# Designing a minibinder against an archaeal IS110 family transposase

The target was an IS110 family transposase from Archaea.

Target sequence: MYIPSKDVLRLRDIARHRARLVRIRTSLKCRIKSYLQRDGVRYKMGWNKKSLDYLKGLDPKIANFVRILEAIDDEIKQVTREINLVAGNMRLANLLRTIPGIGSFSSLMILGEVGDVKRFKNPKSLVSYAGLCPGVHQSGDRTRSVVNRACNKWLKWVISECSGKASMLDGRYMKHYHRVKDRKGFKVARRSVARKMLIDIWHVRLCKNSFSFHPFTS

Starting binder sequence: MFDFSDYPIPEDESDEELLQIGIVMADDVYDIIEDLSEEEAKKTKDEFKFYLKMWLGINVDDYEEFSFL

This is the structural model for those sequences.
């Protein structure tokens, strides 16, 4: 039985809070765009201060959404500053950041969601915990096994995001992506790269060496 | 530099939902590249086009919303 430390729980709370705010911000942006399109408003501006001030002048409902968007963005900035400070002073977070595609936020989220890496007997156990294990598709009766932790969706999400950046930064991840994409399409390919990255994280955490000192793909 | 990790990519999103997310990202990229040198802007555009294709399945040439790229 694994019981996370207080420090691990704190990392989870901070990282999940930021992730929830980011999802809300994206949803608000999508909703504002939908209102503009529905009402035939021609809008070809971004989300900078000038653009938000223009949007506030169009319609009271849009103005309310923009004010909420500004408040969410301010909170994300505040939480991000705290995350950057914590990650910068944490040896394990700095270790993870040696892996292409992992930054301050994702390092803390990975640490919080994985906890003590030694609780996983092998890298496949960690992959299964994140719900990234290939091959077996769930039948209708898999609800009870999924509830048992096969789907840490926070870990799945953050690794999927990091692997996108890694594929642009590192030729080994990019080559893996294209090999799978050519056979099975982009959705399967991105899950496969995410799985490969999580295995690399396992080895970095277990060996306590930077990515450049641990030849995972040799 | 633009941080693509600030936009969630759910596994189960329809192609239409993925396109909407890509369009919202494009607005933010547009703001960023205005303040960049020509060299840095081109690099950012190329990275974003690759991300759209690789992660969202979007070819920028199919949609006018991406024409600044």
């Amino acid at each position: 039985m694994y019981i996370p430390s207080k420090d691990v729980l704190r990392l989870r709370d901070i990282a999940r809070h930021r992730a929830r705010l980011v999802r809300i911000r994206t949803s608000l942006k999508c909703r504002i765009k939908s209102y503009l399109q529905r009402d035939g408003v021609r809008y070809k501006m971004g989300w900078n201060k000038k653009s938000l001030d223009y949007l506030k002048g169009l319609d009271p409902k849009i103005a309310n959404f923009v004010r909420i968007l500004e408040a969410i963005d301010d909170e994300i900035k505040q939480v991000t500053r705290e995350i950057n400070l914590v990650a910068g002073n944490m040896r394990l977070a700095n270790l993870l950041r040696t892996i292409p595609g992992i930054g301050s936020f994702s390092s803390l989220m990975i640490l919080g969601e994985v906890g003590d890496v030694k609780r996983f007997k092998n890298p496949k156990s960690l992959v299964s915990y994140a719900g990234l294990c290939p091959g077996v598709h769930q039948s209708g009766d898999r609800t009870r096994s999924v509830v048992n932790r096969a789907c840490n969706k926070w870990l799945k999400w953050v690794i999927s995001e990091c692997s996108g950046k890694a594929s642009m930064l590192d030729g080994r991840y990019m080559k893996h992506y294209h090999r799978v994409k050519d056979r099975k399409g982009f959705k399967v390919a991105r899950r496969s790269v995410a799985r490969k990255m999580l295995i690399d994280i396992w080895h970095v955490r277990l060996c306590k060496n930077s990515f450049s000192f641990h030849p995972f793909t040799s | 530099m633009f941080d693509f990790s600030d936009y969630p990519i759910p596994e189960d999103e329809s192609d239409e939902e993925l396109l909407q997310i890509g369009i919202v990202m494009a607005d933010d990229v547009y703001d960023i590249i205005e303040d960049l040198s020509e060299e840095e802007a081109k690099k950012t555009k190329d990275e974003f086009k690759f991300y759209l294709k690789m992660w969202l399945g979007i070819n920028v040439d199919d949609y006018e919303e991406f024409s600044f790229l």

All structures and outcomes here were predicted rather than measured, and may not reflect real binding.

## Design 1: D6Y, E11W, D28F, E47I

This variant was built from the starting binder, the first parent, and was predicted to bind more weakly. In the parent, D6 formed salt bridges with target R18 and R25, E11 with target K156 and R191, and D28 with target K29; E47 only grazed the target. The variant could not be placed reliably, plausibly because uncharged aromatic rings had replaced the salt-bridging acids.

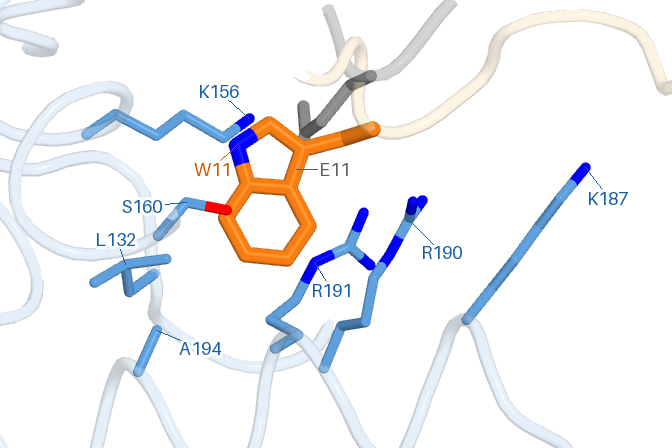
E11W near target K156, R190 and R191, with the old side chain gray, the new one orange and target residues blue. Each close-up shows one of several predicted models, with close polar atoms joined by dashes; the discussion ignores those that don't recur across predictions.

## Design 2: Q20S, D31F, F50I, E64K

With these mutations, predicted binding deteriorated sharply, and no dependable complex emerged. The parent's D31 had hydrogen-bonded to the backbone of target W47 and N48, which a phenylalanine side chain cannot do. However, Q20 and F50, which lay against target C30 and M168 respectively, also shrank, so no single cause could be identified.

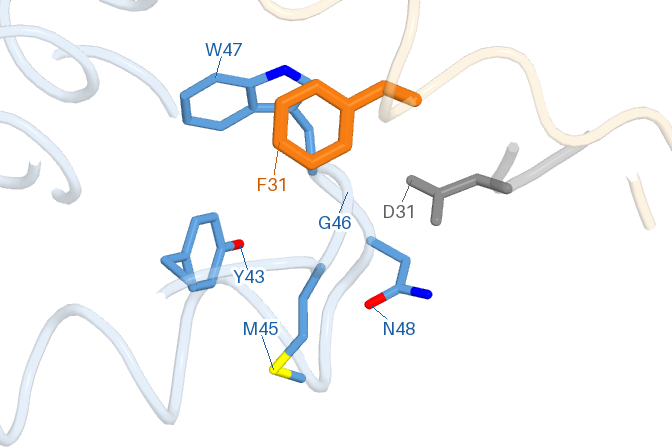
D31F, laid onto the parent's pose, near target G46, W47 and N48.

## Design 3: F4Y, D6E, E13Q, L18E

These changes were predicted to be neutral for binding. In the binder's N-terminal loop, E6 kept the salt bridges to target R18 and R25, and Y4 still met target M168. Binder E18 traded a nonpolar contact with target F186 for a salt bridge to R190, while Q13 lost the backbone hydrogen bond to target K187. Gains and losses may have cancelled, and the parent was retained.

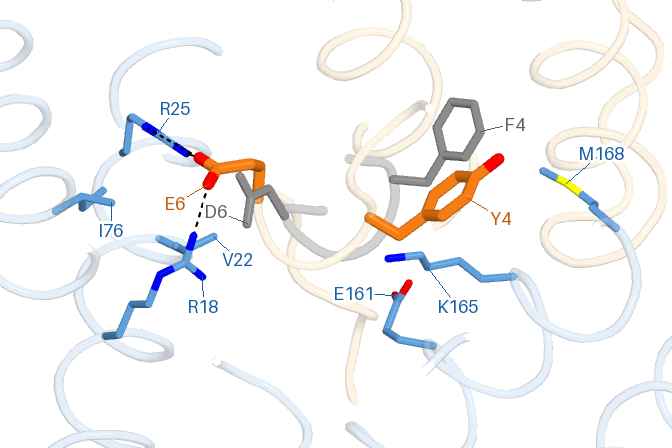
D6E and F4Y near target R18, R25, K165 and M168.

## Design 4: Y7A, P8I, F50L

These mutations left predicted binding flat, and none was kept. Binder P8 had rested on target R23, and I8 extended that contact to V22 and W157. A7 remained peripheral, while L50 kept target M168 but lost M174. The wider nonpolar contact at position 8 brought no net benefit in this combination.

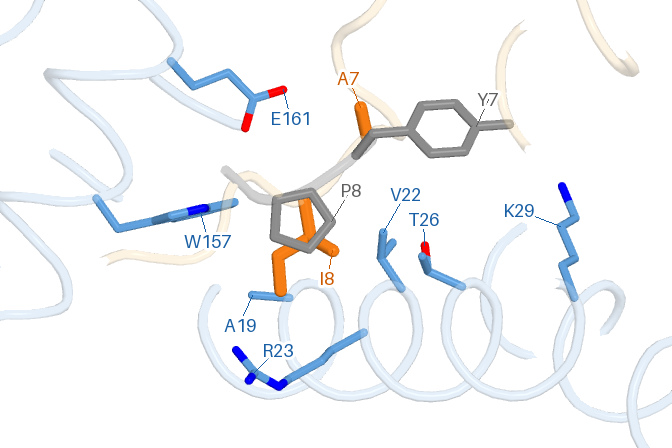
P8I and Y7A near target V22, R23, T26 and W157.

## Design 5: F4M, E13K, V24L

This variant was predicted to be neither stronger nor weaker than the parent, which stayed in place. Binder residue 4 shifted from target M168 to G164 and K165, and residue 24 from target K29 to C30. Binder K13 lost the hydrogen bond to target K187; tolerance of this charge reversal suggested that the acid contributed little.

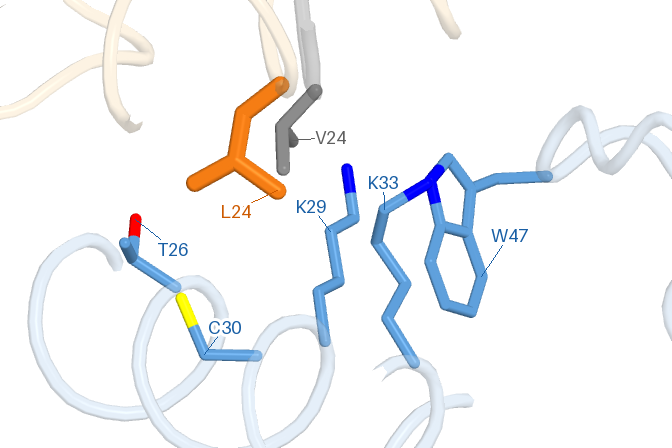
V24L near target K29, C30 and W47.

## Design 6: E11K, E13P, L18F, D27E

Predicted binding deteriorated greatly with this set, and the binder's position became uncertain. E11K put a positive charge where an acid had paired with target K156 and R191, making repulsion a reasonable suspect. The other mutations could also have disturbed contacts, with target K187, F186 and K33 respectively.

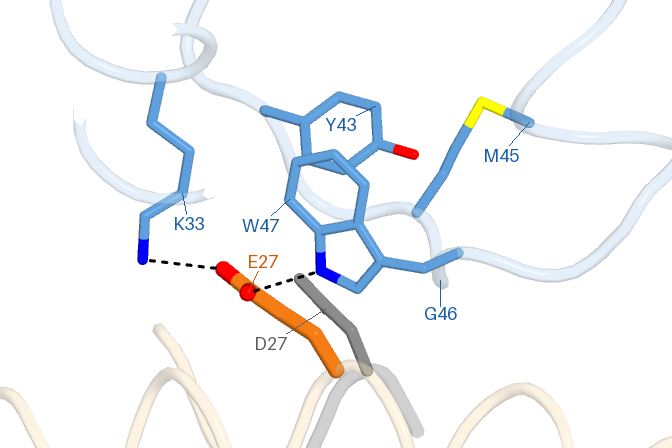
D27E near target K33, M45 and W47.

## Design 7: D3Q, I23M

This pair was neutral for predicted binding and was not kept. Binder Q3 gave up the salt bridge to target K165, while M23, like the isoleucine before it, only brushed target K33. That salt bridge near the binder's terminus therefore appeared dispensable.

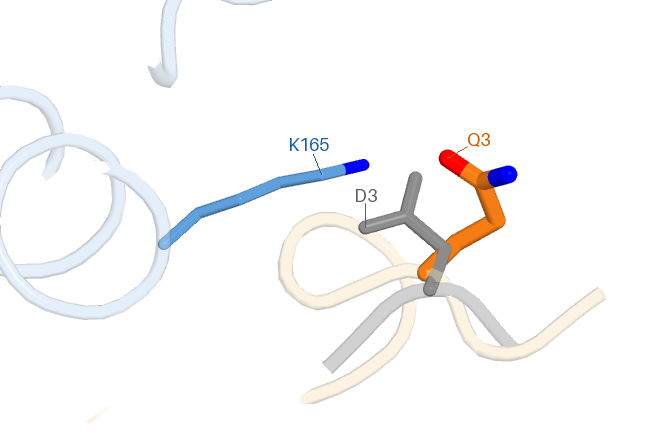
D3Q beside target K165.

## Design 8: P8F, I9V

These mutations raised predicted binding greatly, and the design became the parent. Where proline had met only target R23, F8 lay against V22, R23 and W157 and made a backbone hydrogen bond to T26. V9 lost isoleucine's contacts with target E161, but binder residues 5 to 7 gained contacts.

Isoleucine at position 8 had reached the same nonpolar patch without benefit, so the broad aromatic ring may have seated the loop better. Its effect could not be separated from that of I9V.

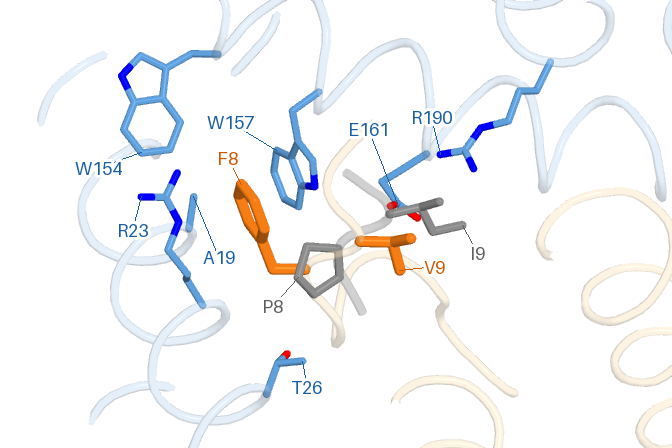
P8F and I9V near target R23, T26, W154, W157 and E161.

## Design 9: D6N, P10E, E11D

Built from design 8, this variant was predicted to be the stronger binder and became the parent. D11 kept the salt bridge to target R191, paired with K156 and added a backbone hydrogen bond to R190. The shorter acid may have drawn the loop closer, and binder F8 now also reached target W154. N6 exchanged its salt bridges for a hydrogen bond to target R18, keeping the backbone bond to R25. E10 remained marginal.

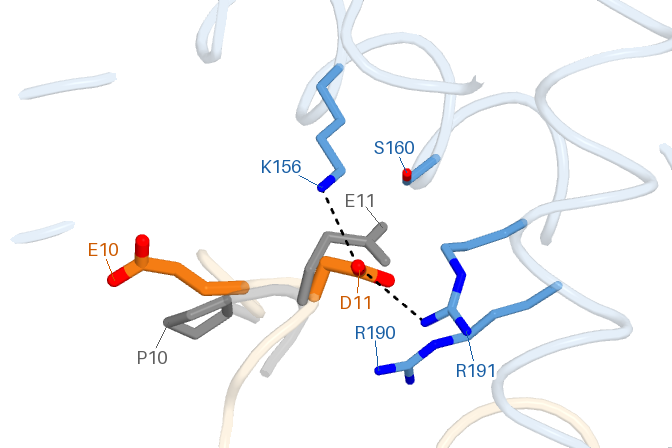
E11D and P10E near target K156, R190 and R191.

## Design 10: M1Y, D31Y, W55D

Predicted binding deteriorated steeply, leaving no trustworthy binding orientation. The parent's W55, in its second helix, had covered target S163, G164, Y177, R190 and V193, a surface that a small, charged aspartate could hardly fill. D31Y also removed the carboxylate that bonded to target W47 and N48, and M1Y altered a contact with target L169. Any of these could have contributed.

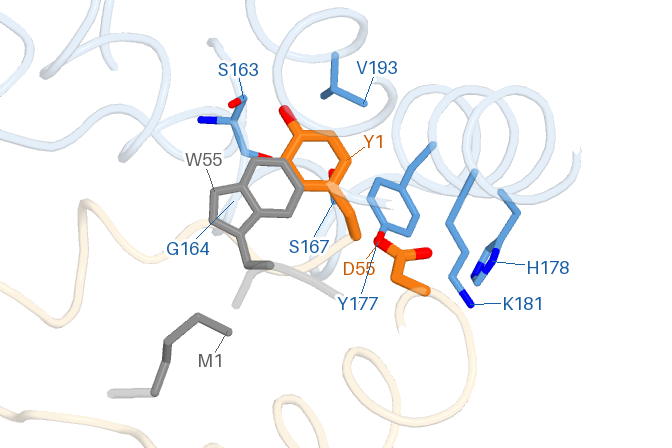
W55D and M1Y, laid onto the parent's pose, with target G164, Y177 and V193.

## Design 11: E13M, Q20K

These changes were predicted to help binding and were carried forward. Binder M13 no longer contacted the target consistently, and K20 still rested against target C30 but lost glutamine's hydrogen bond. Although binder F68 regained contact with target K44, the contacts did not clearly explain the gain.

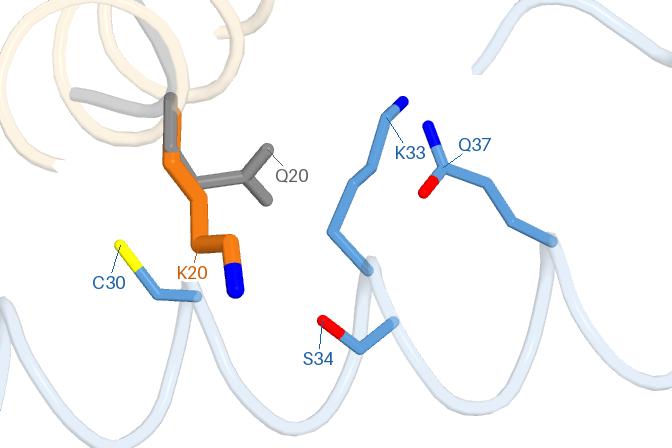
Q20K near target C30, K33, S34 and Q37.

## Design 12: F4T, D28A, L56A, F68A

These mutations moved predicted binding up from design 11, giving a new parent. T4 left target M168 and hydrogen-bonded to E161, as did the backbone of binder S5. Tyrosine and methionine had not made this bond, so a short hydroxyl side chain may have suited the site. A28 surrendered the salt bridge to target K29, A68 largely released target K44, and A56 stayed marginal. Individual contributions remained unresolved.

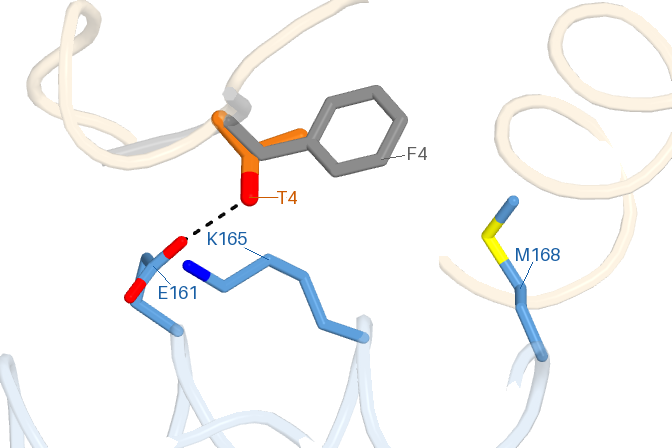
F4T near target E161, K165 and M168.

## Design 13: F8V, D11E, D15G, F50V

This variant of design 12 was predicted to be the weaker binder. V8 lost target W154, V50 lost target H178, and E11 no longer formed a salt bridge with target R190. Binder D15 had scarcely reached the target, though glycine could have loosened its helix. The decline was consistent with a preference for large rings at positions 8 and 50 and the shorter acid at 11.

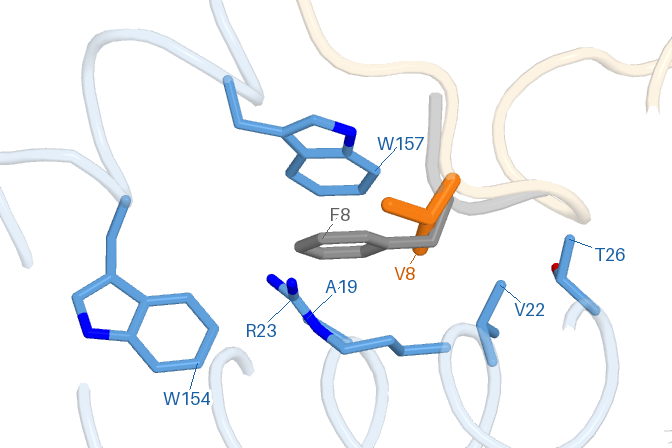
F8V near target V22, R23, W154 and W157.

## Design 14: Y7M, A28I, Y30W

With these mutations, predicted binding deteriorated severely. Locally, little changed: M7 settled against target T26, I28 stayed peripheral and W30 kept the contact with target K44. Further away, binder T4 and S5 lost contacts with target E161. The loop may have shifted, but the contacts did not account for so large a decline.

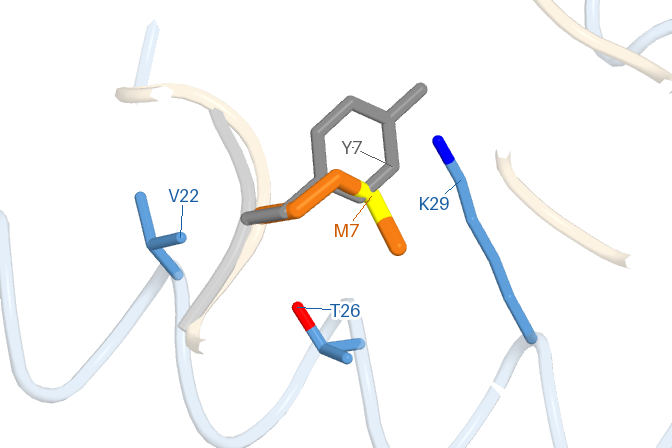
Y7M near target V22, T26 and K29.

## Design 15: S5I, F8Q

These changes were predicted to hurt binding greatly. I5 lost the backbone hydrogen bonds that serine had made to target R18 and E161. Q8 hydrogen-bonded to target W157 but gave up V22, W154 and the backbone bond to T26. Binder T4 also let go of target E161. A polar amide was probably a poor substitute for the ring, although S5I may have shared responsibility.

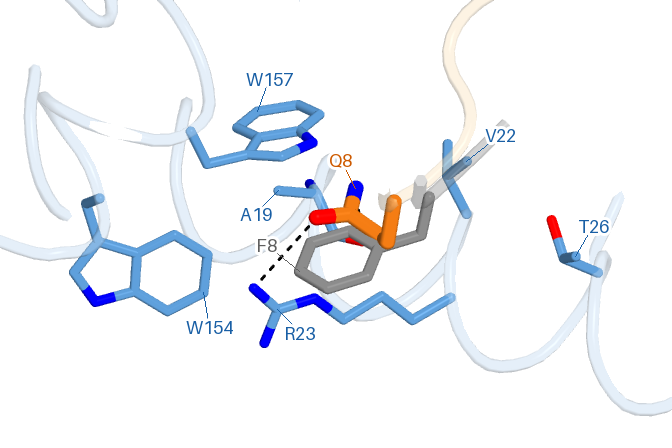
F8Q near target V22, R23, T26, W154 and W157.

## What the target favored

Design 12 was the best overall, with a confidently modelled interface and far better predicted binding than the start. It carried F4T, D6N, P8F, I9V, P10E, E11D, E13M, Q20K, D28A, L56A and F68A.

Final binder sequence: MFDTSNYFVEDDMSDEELLKIGIVMADAVYDIIEDLSEEEAKKTKDEFKFYLKMWAGINVDDYEEFSAL

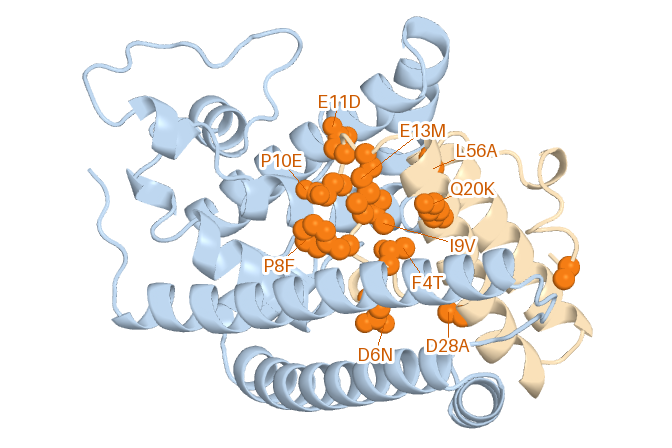
The final complex, with the target pale blue, the binder pale orange and side chains that differ from the start as orange spheres.

In the binder's N-terminal loop, the predictions favored phenylalanine at position 8 against target V22, R23, W154 and W157, and aspartate at 11 among target K156, R190 and R191. They also favored small polar residues at 4 to 6, bonding through side chain or backbone to target E161, R18 and R25.

In the first helix, the favored designs kept D27 paired with target K33, and D31 bonded to target W47 and N48. In the second, they kept bulky F50, Y51, M54 and W55 over the surface around target M168, Y177 and R190. Acids at binder positions 3, 6, 13 and 28 appeared replaceable.

Since mutations were always combined, the warnings are inferences. The predictions argued against a smaller or polar residue at binder position 8, a basic or aromatic one at 11, large hydrophobic side chains at 5 or 28, a ring at 31, and loss of the tryptophan at 55.